The target was an AMP-binding enzyme C-terminal domain-containing protein from bacteria: MCGRKGHRVDAETGTLYTVACEAVFNMHPAVRRSALVGVVREGVTTPLICVERVKQTTIKNGRLTKELLEIARSHDHTRTIDTVLYHPSFPVDVRHNAKIFREKLAEWASKKLASRQASAHP

The starting design was a 70-residue minibinder: QSYRESKAYRRIYKLKVLNVILIEFLIKKLERMEDDKDKEKFLEFIEKIYEKIQEKINEFEERLEEEERN

A model of the two together, with the target as the first chain:
């Protein structure tokens, strides 16, 4: 079993390490910070990237997602990530250098994906 | 837009690219390790490197945002 829950997401396709994935997505100038989280549904962990945008950027989320996924496709460790969710302001621990509360983000992401499935039709 | 702002954005971007290159290299070394205790200890080292570089990037970005307000 993993020793630290914030270090990695164990997906069916393999282990994804948070810092390696986040470093890639952080390269985009519209990204203030990013966080790799895993959402468990029916026993399957799906990795996804949460993004907090730089304030006052004008790029639309649809275009930003395309640009982010294009960057992700050029790196072996991020090429399987195909889901980007936008959070208005990450929950952070102000006592610990604004460390991201990834578990809170994972809960938020799970609810957001459940809401999308309830309203979506193929 | 000032020439100084353009140069500062390029410096930040170079740090972000170096962060990705370095972390990818270290993760590849991590994945070749066989001992789980050694892997976990090395992963902690990688994360400390990431945090230090990201902290420097954040400092530069905050200075640029303050300069744009003033």

The site centred on a target helix carrying V19, A20, A23, V24, N26 and M27, flanked by Y17 on a strand and the loop histidines H7, H75 and H77. The binder met it with two helices, the first presenting K16, V20, I23, E24, I27 and L30, the second L43, E44, E47, Y50 and Q54. All structures and outcomes here were computed predictions, and none was confirmed by experiment.

## Design 1

The binder replacements I27->E/Y50->L/Q54->L ranked far below the start, and the model could not place the binder confidently. A charge had replaced the isoleucine against target Y17, and neither leucine could supply the side-chain hydrogen bonds that Y50 and Q54 had made to target N26.

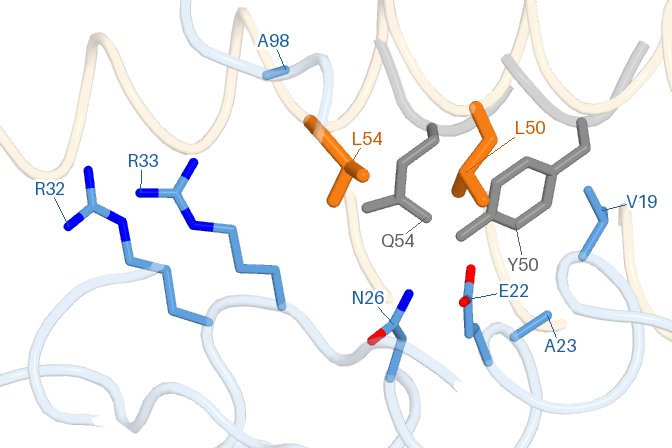
Y50->L/Q54->L near target V19, A23 and N26, with old side chains gray, new ones orange and target residues blue. Dashes in these pictures mark polar contacts in a single prediction; the text goes by what most predictions agree on, which may be fewer bonds.

## Design 2

With I23->P/E24->D/I27->L, predicted affinity fell sharply and no reliable complex emerged. Proline probably disturbed the first helix where I23 had covered target V19 and A20, and aspartate may have been too short to hydrogen-bond to target H75.

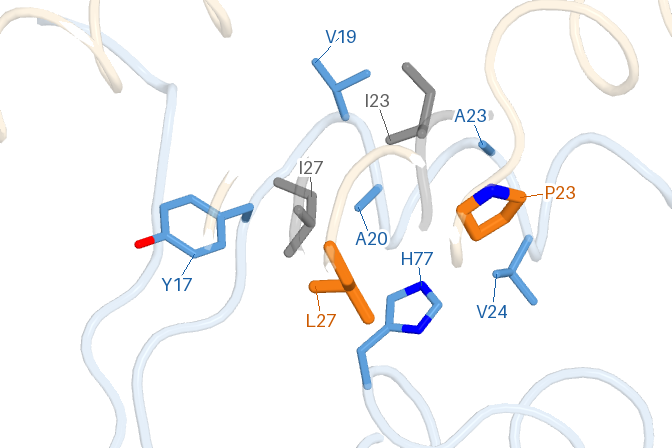
I23->P/I27->L beside target Y17, V19 and A20.

## Design 3

V20->L/E24->T/L30->A/Q54->L was predicted to bind more weakly, in a shifted pose. L20 still lay against target A23, V24 and M27, but T24 lost the hydrogen bond to target H75, L54 the one to N26, and A30 no longer reached Y17.

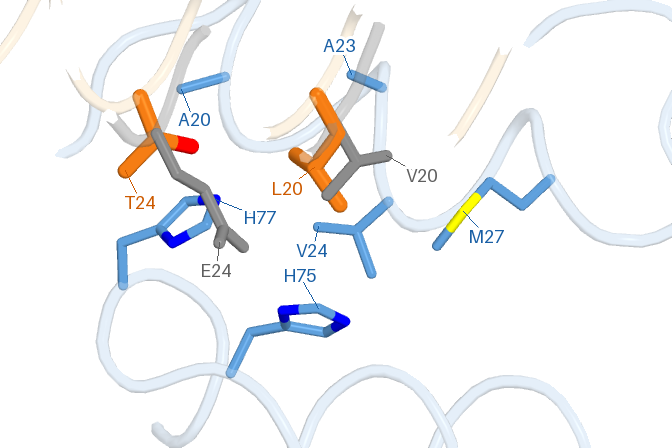
V20->L/E24->T near target A23, V24, M27, H75 and H77.

## Design 4

K16->L/I27->V/Y50->F was much less likely to bind, by the model. Contact with target M27 and Y17 survived, but without the lysine amine and tyrosine hydroxyl, the hydrogen bonds to target N26 disappeared, as did that from binder Q54. Hydrophobic bulk alone seemed a poor match for this asparagine.

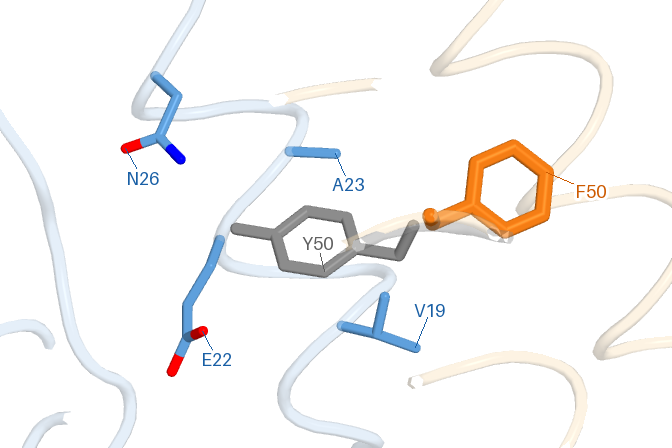
Y50->F beside target V19, A23 and N26.

## Design 5

K16->H/I23->Y/I27->S/E40->I ranked far lower, with no dependable binding mode. Histidine may have lacked lysine's reach to the backbone of target N26, while tyrosine could have crowded target V19 and A20, and serine offered Y17 little nonpolar surface.

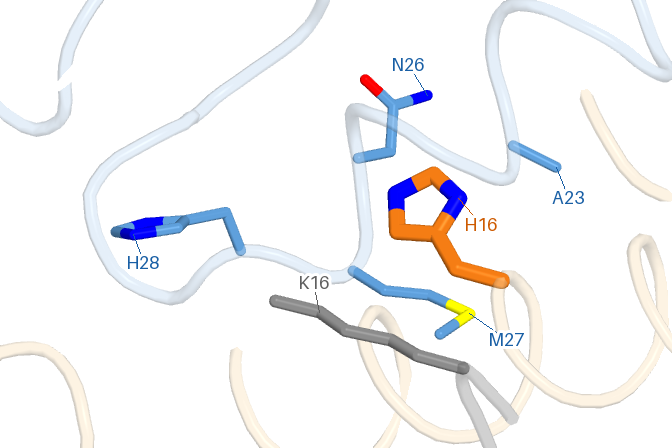
K16->H near target N26, M27 and H28.

## Design 6

V20->L/E44->D/E47->V/E55->N left predicted affinity about unchanged and was not kept. L20 retained valine's partners. D44 traded a salt bridge with target R4 for a hydrogen bond to target H7, perhaps compensating for the one lost at binder position 47, where valine still touched target H7 and V19.

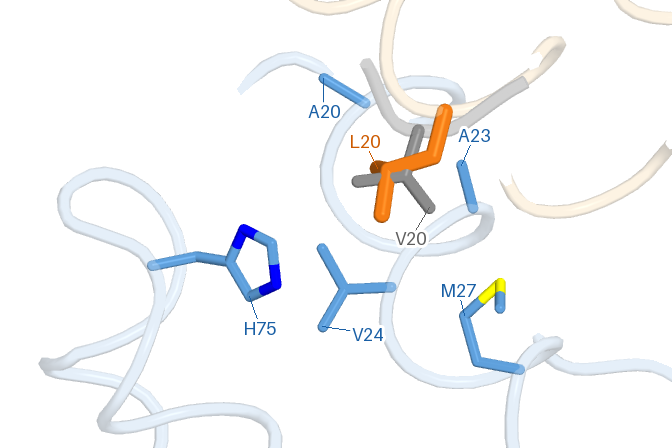
V20->L against target A23, V24 and M27.

## Design 7

V20->T/L43->F/E47->G was predicted to impair binding severely, and the binder's placement became uncertain. Threonine brought a hydroxyl to a nonpolar patch, phenylalanine needed more room beside target H7 and Y17, and glycine removed a contacting side chain while probably loosening the second helix.

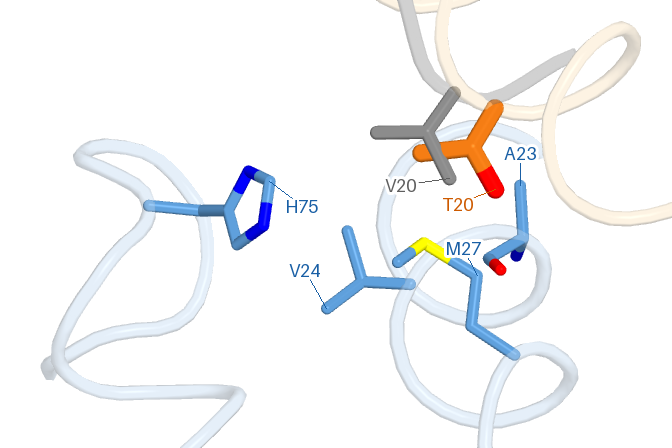
V20->T facing target A23, V24 and M27.

## Design 8

Predicted affinity dropped steeply with L30->W/E31->Q/E47->L. Tryptophan still met target Y17, but L47 kept only target V19, abandoning H7, and binder E44 lost its salt bridge. Unlike in design 6, no new hydrogen bond to H7 made up the loss.

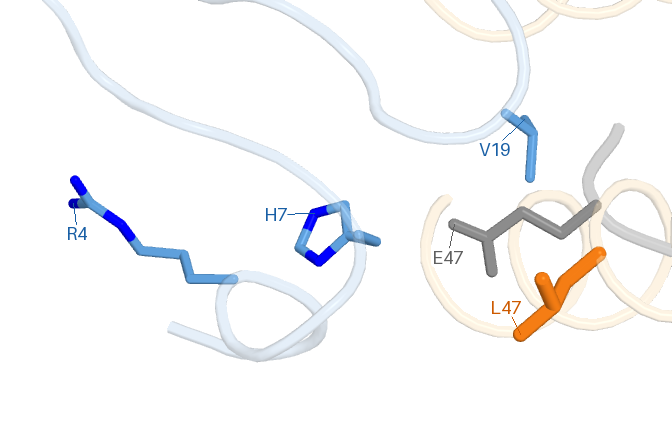
E47->L near target R4, H7 and V19.

## Design 9

L30->V/L43->Q/E47->D ranked lower. Q43 stayed against target H7 and Y17, but the shorter V30 only grazed Y17, and D47 made no hydrogen bond to H7. This end of the interface appeared to have loosened.

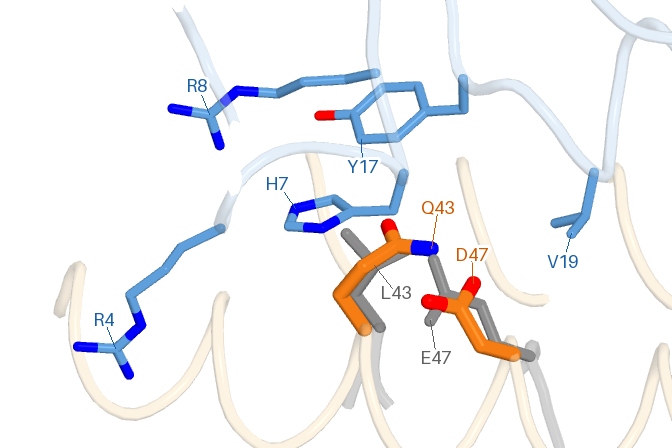
L43->Q/E47->D beside target H7, Y17 and V19.

## Design 10

L30->F/L43->P/E44->H made binding far less likely, by the model, which settled on no convincing arrangement. Proline probably distorted the second helix where L43 had met target H7 and Y17, and histidine lacked the negative charge that had paired with target R4.

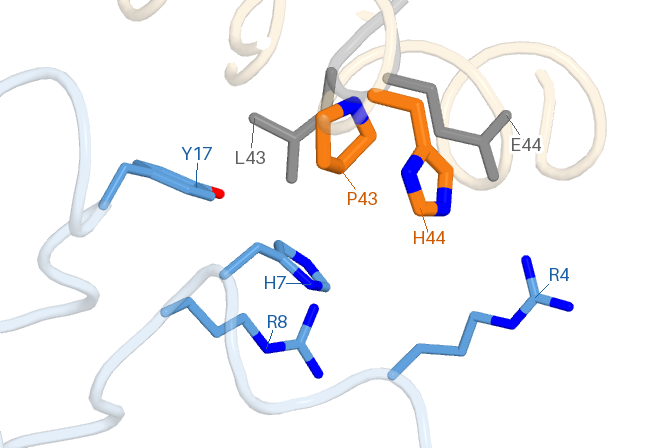
L43->P/E44->H near target R4, H7 and Y17.

## Design 11

E31->A/E40->Y/E44->K was predicted to bind much more weakly. None of the new side chains held a steady contact, and binder E47 came away from target H7 and V19. Removing acids and adding a lysine near target R4 plausibly turned attraction into repulsion.

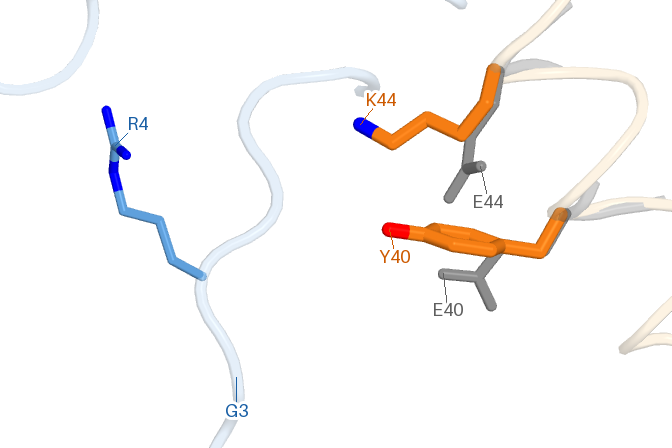
E40->Y/E44->K near target G3 and R4.

## Design 12

Y13->R/I23->K/I27->P/L30->V ranked far lower and gave no trustworthy pose. A charge facing target V19 and A20, and a helix-breaking proline facing target Y17, were each plausible causes.

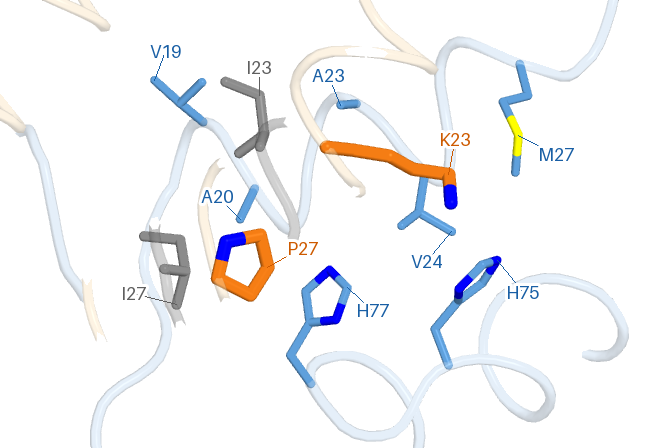
I23->K/I27->P near target V19, A20 and A23.

## Design 13

With N19->Q/E44->D/N58->L, predicted affinity rose, and this became the best design so far. N58 had made no lasting contact, whereas leucine settled against target R32, R33, N97 and A98, and binder Q54 also reached A98. Q19 met target A23, and D44 hydrogen-bonded to target H7. Since D44 had appeared in design 6 without a net gain, the leucine was the likeliest contributor, though it was not tested alone.

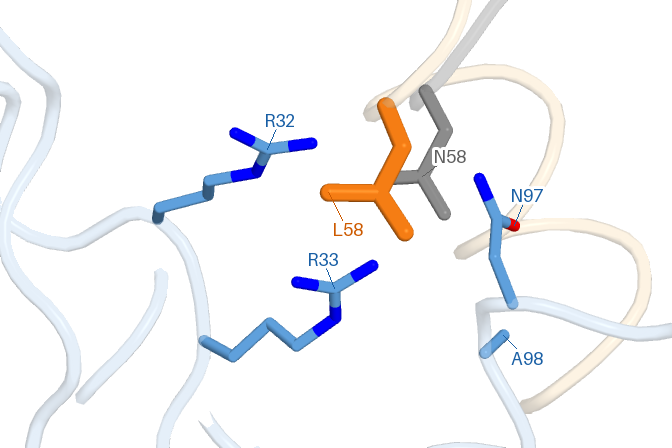
N58->L among target R32, R33, N97 and A98.

## Design 14

I23->M/Y50->Q/E55->A ranked far below design 13. Methionine shifted from target A20 to A23, while Q50 kept target V19 but lost A23 and the hydrogen bond to N26. Binder Q54 and L58 also left target A98. Taken with designs 1 and 4, this suggested that position 50 needed both ring and hydroxyl.

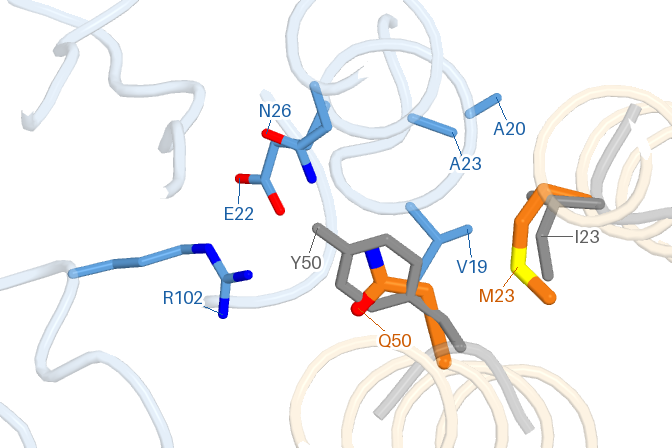
Y50->Q/I23->M beside target V19, A20, A23 and N26.

## Design 15

V20->L/E61->Q/E62->D/E68->L was predicted to bind more tightly than design 13 and replaced it as the best design so far. Q61 hydrogen-bonded to the backbone of target V31, and D62 formed a salt bridge with target R32, where the glutamates had made little or no contact. L20 added target H75 to its partners, L68 merely brushed target Q56, and binder K16 gained a hydrogen bond to the backbone of target H28. Designs 3 and 6 had carried L20 without improving, so the new polar contacts seemed the better explanation.

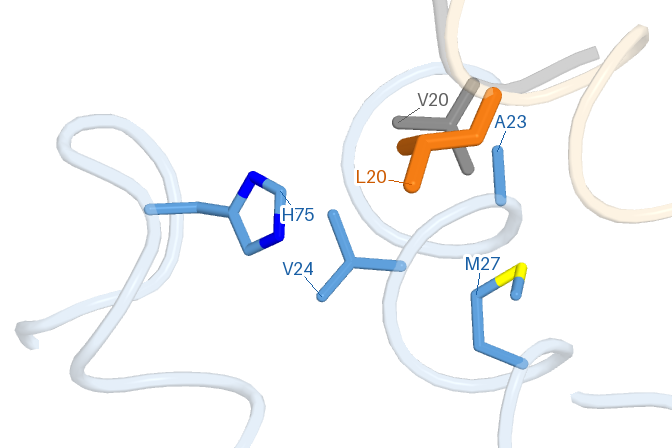
V20->L beside target A23, V24, M27 and H75.

## Design 16

Against design 15, K16->E/Q54->Y/E55->K/D62->K was predicted to impair binding greatly. E16 could not donate hydrogen bonds to the backbone of target N26 and H28, and Y54 left N26 for target R32 and R33. K62 lost the salt bridge to R32, and binder E65 taking it over was evidently not enough.

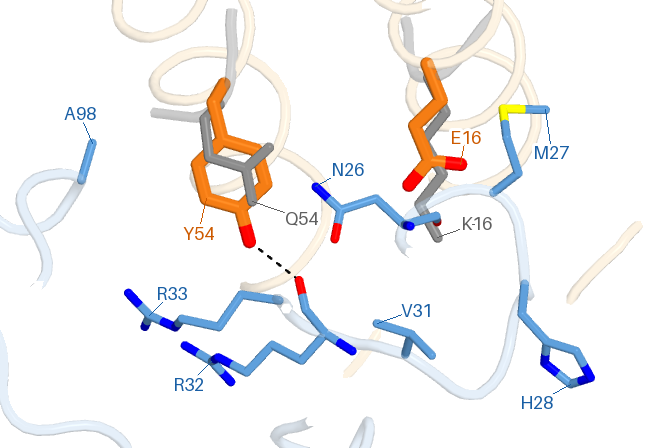
Q54->Y/K16->E near target N26, H28, R32 and R33.

## Design 17

Q1->F/R4->E/R69->K ranked level with design 15 and was not carried forward. Binder position 4 touched target P29 with either charge, suggesting that its aliphatic stem made the contact. F1 found no steady partner, and K69, like the arginine, only skimmed target Q56.

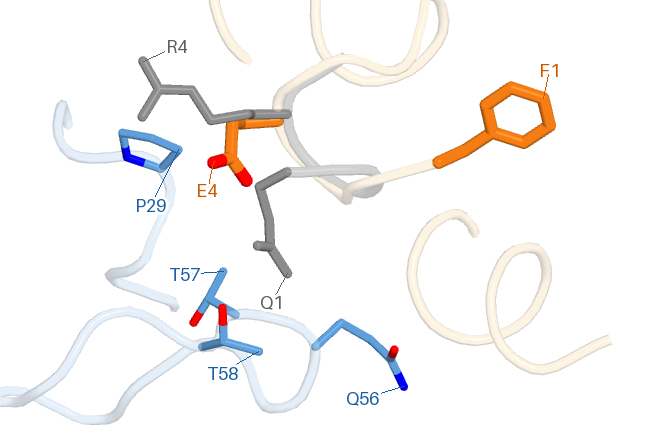
R4->E/Q1->F near target P29, Q56 and T57.

## Design 18

D36->G/E47->D/E55->R made no clear difference to predicted affinity, so design 15 stood. Position 36 lay outside the interface. Unlike in design 9, D47 hydrogen-bonded to target H7, although it lost glutamate's packing. R55 gained a hydrogen bond to target H96, perhaps offsetting contacts lost at target N97 and A98.

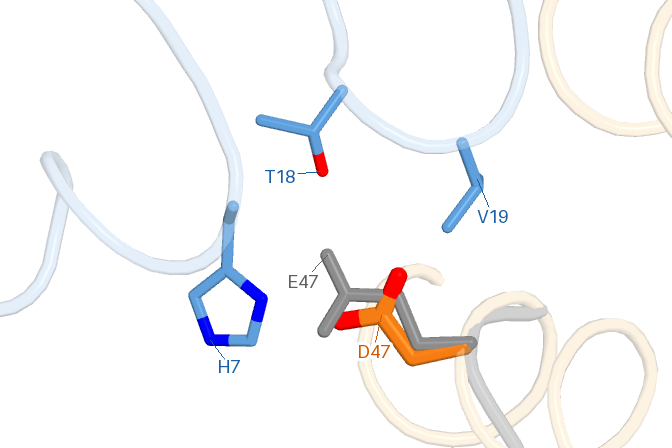
E47->D beside target H7 and V19.

## Design 19

Y13->D/I23->V/D44->F/E47->A was less likely to bind than design 15, by the model. V23 still covered target V19 and A20, but D13 largely withdrew from target M27. A47 lost the hydrogen bond to target H7, which F44 could not replace, and binder K16 lost its bond to target H28.

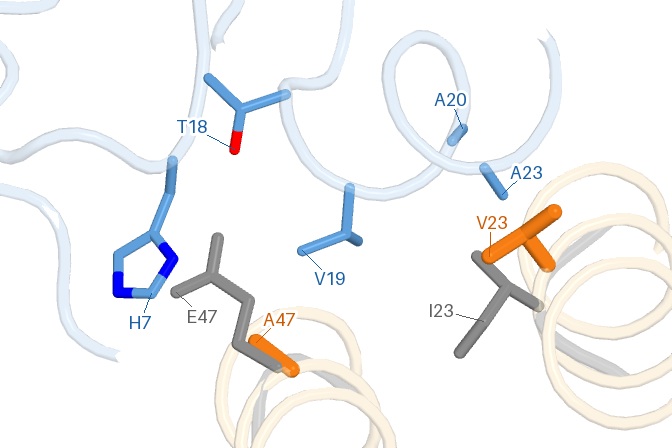
I23->V/E47->A near target H7, V19, A20 and A23.

## The final design

Design 15 was the best overall, ranking far above the start with a confidently modelled interface. It carried N19->Q/V20->L/E44->D/N58->L/E61->Q/E62->D/E68->L: QSYRESKAYRRIYKLKVLQLILIEFLIKKLERMEDDKDKEKFLDFIEKIYEKIQEKILEFQDRLEEELRN

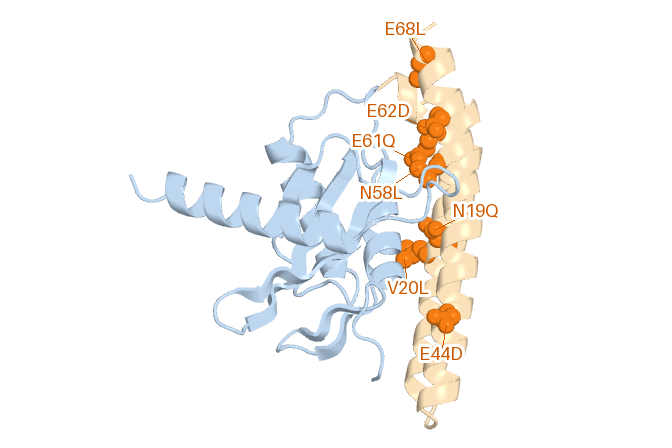
The final complex, with the target pale blue, the binder pale orange and side chains that differ from the start as orange spheres.

## What the target wanted

Replacements always came in groups, so preferences at single positions remained inferences. The predictions favored aliphatic binder side chains over the target helix and Y17: valine or leucine at 20, isoleucine at 23 and 27, and leucine at 30 and 43. Around this core they favored hydrogen bonds, from binder K16, Y50 and Q54 to target N26, and from binder E24 to target H75. Target H7 was best served by a hydrogen-bonding acid at binder position 47 or 44.

The predicted gains came with extending the second helix's contacts, through L58 against target R32, N97 and A98, Q61 at the backbone of V31, and D62 paired with R32. The predictions argued against proline in either helix, charged or small polar residues in the nonpolar core, lysine facing target R4 or R32, and giving up the hydrogen bonds to target N26.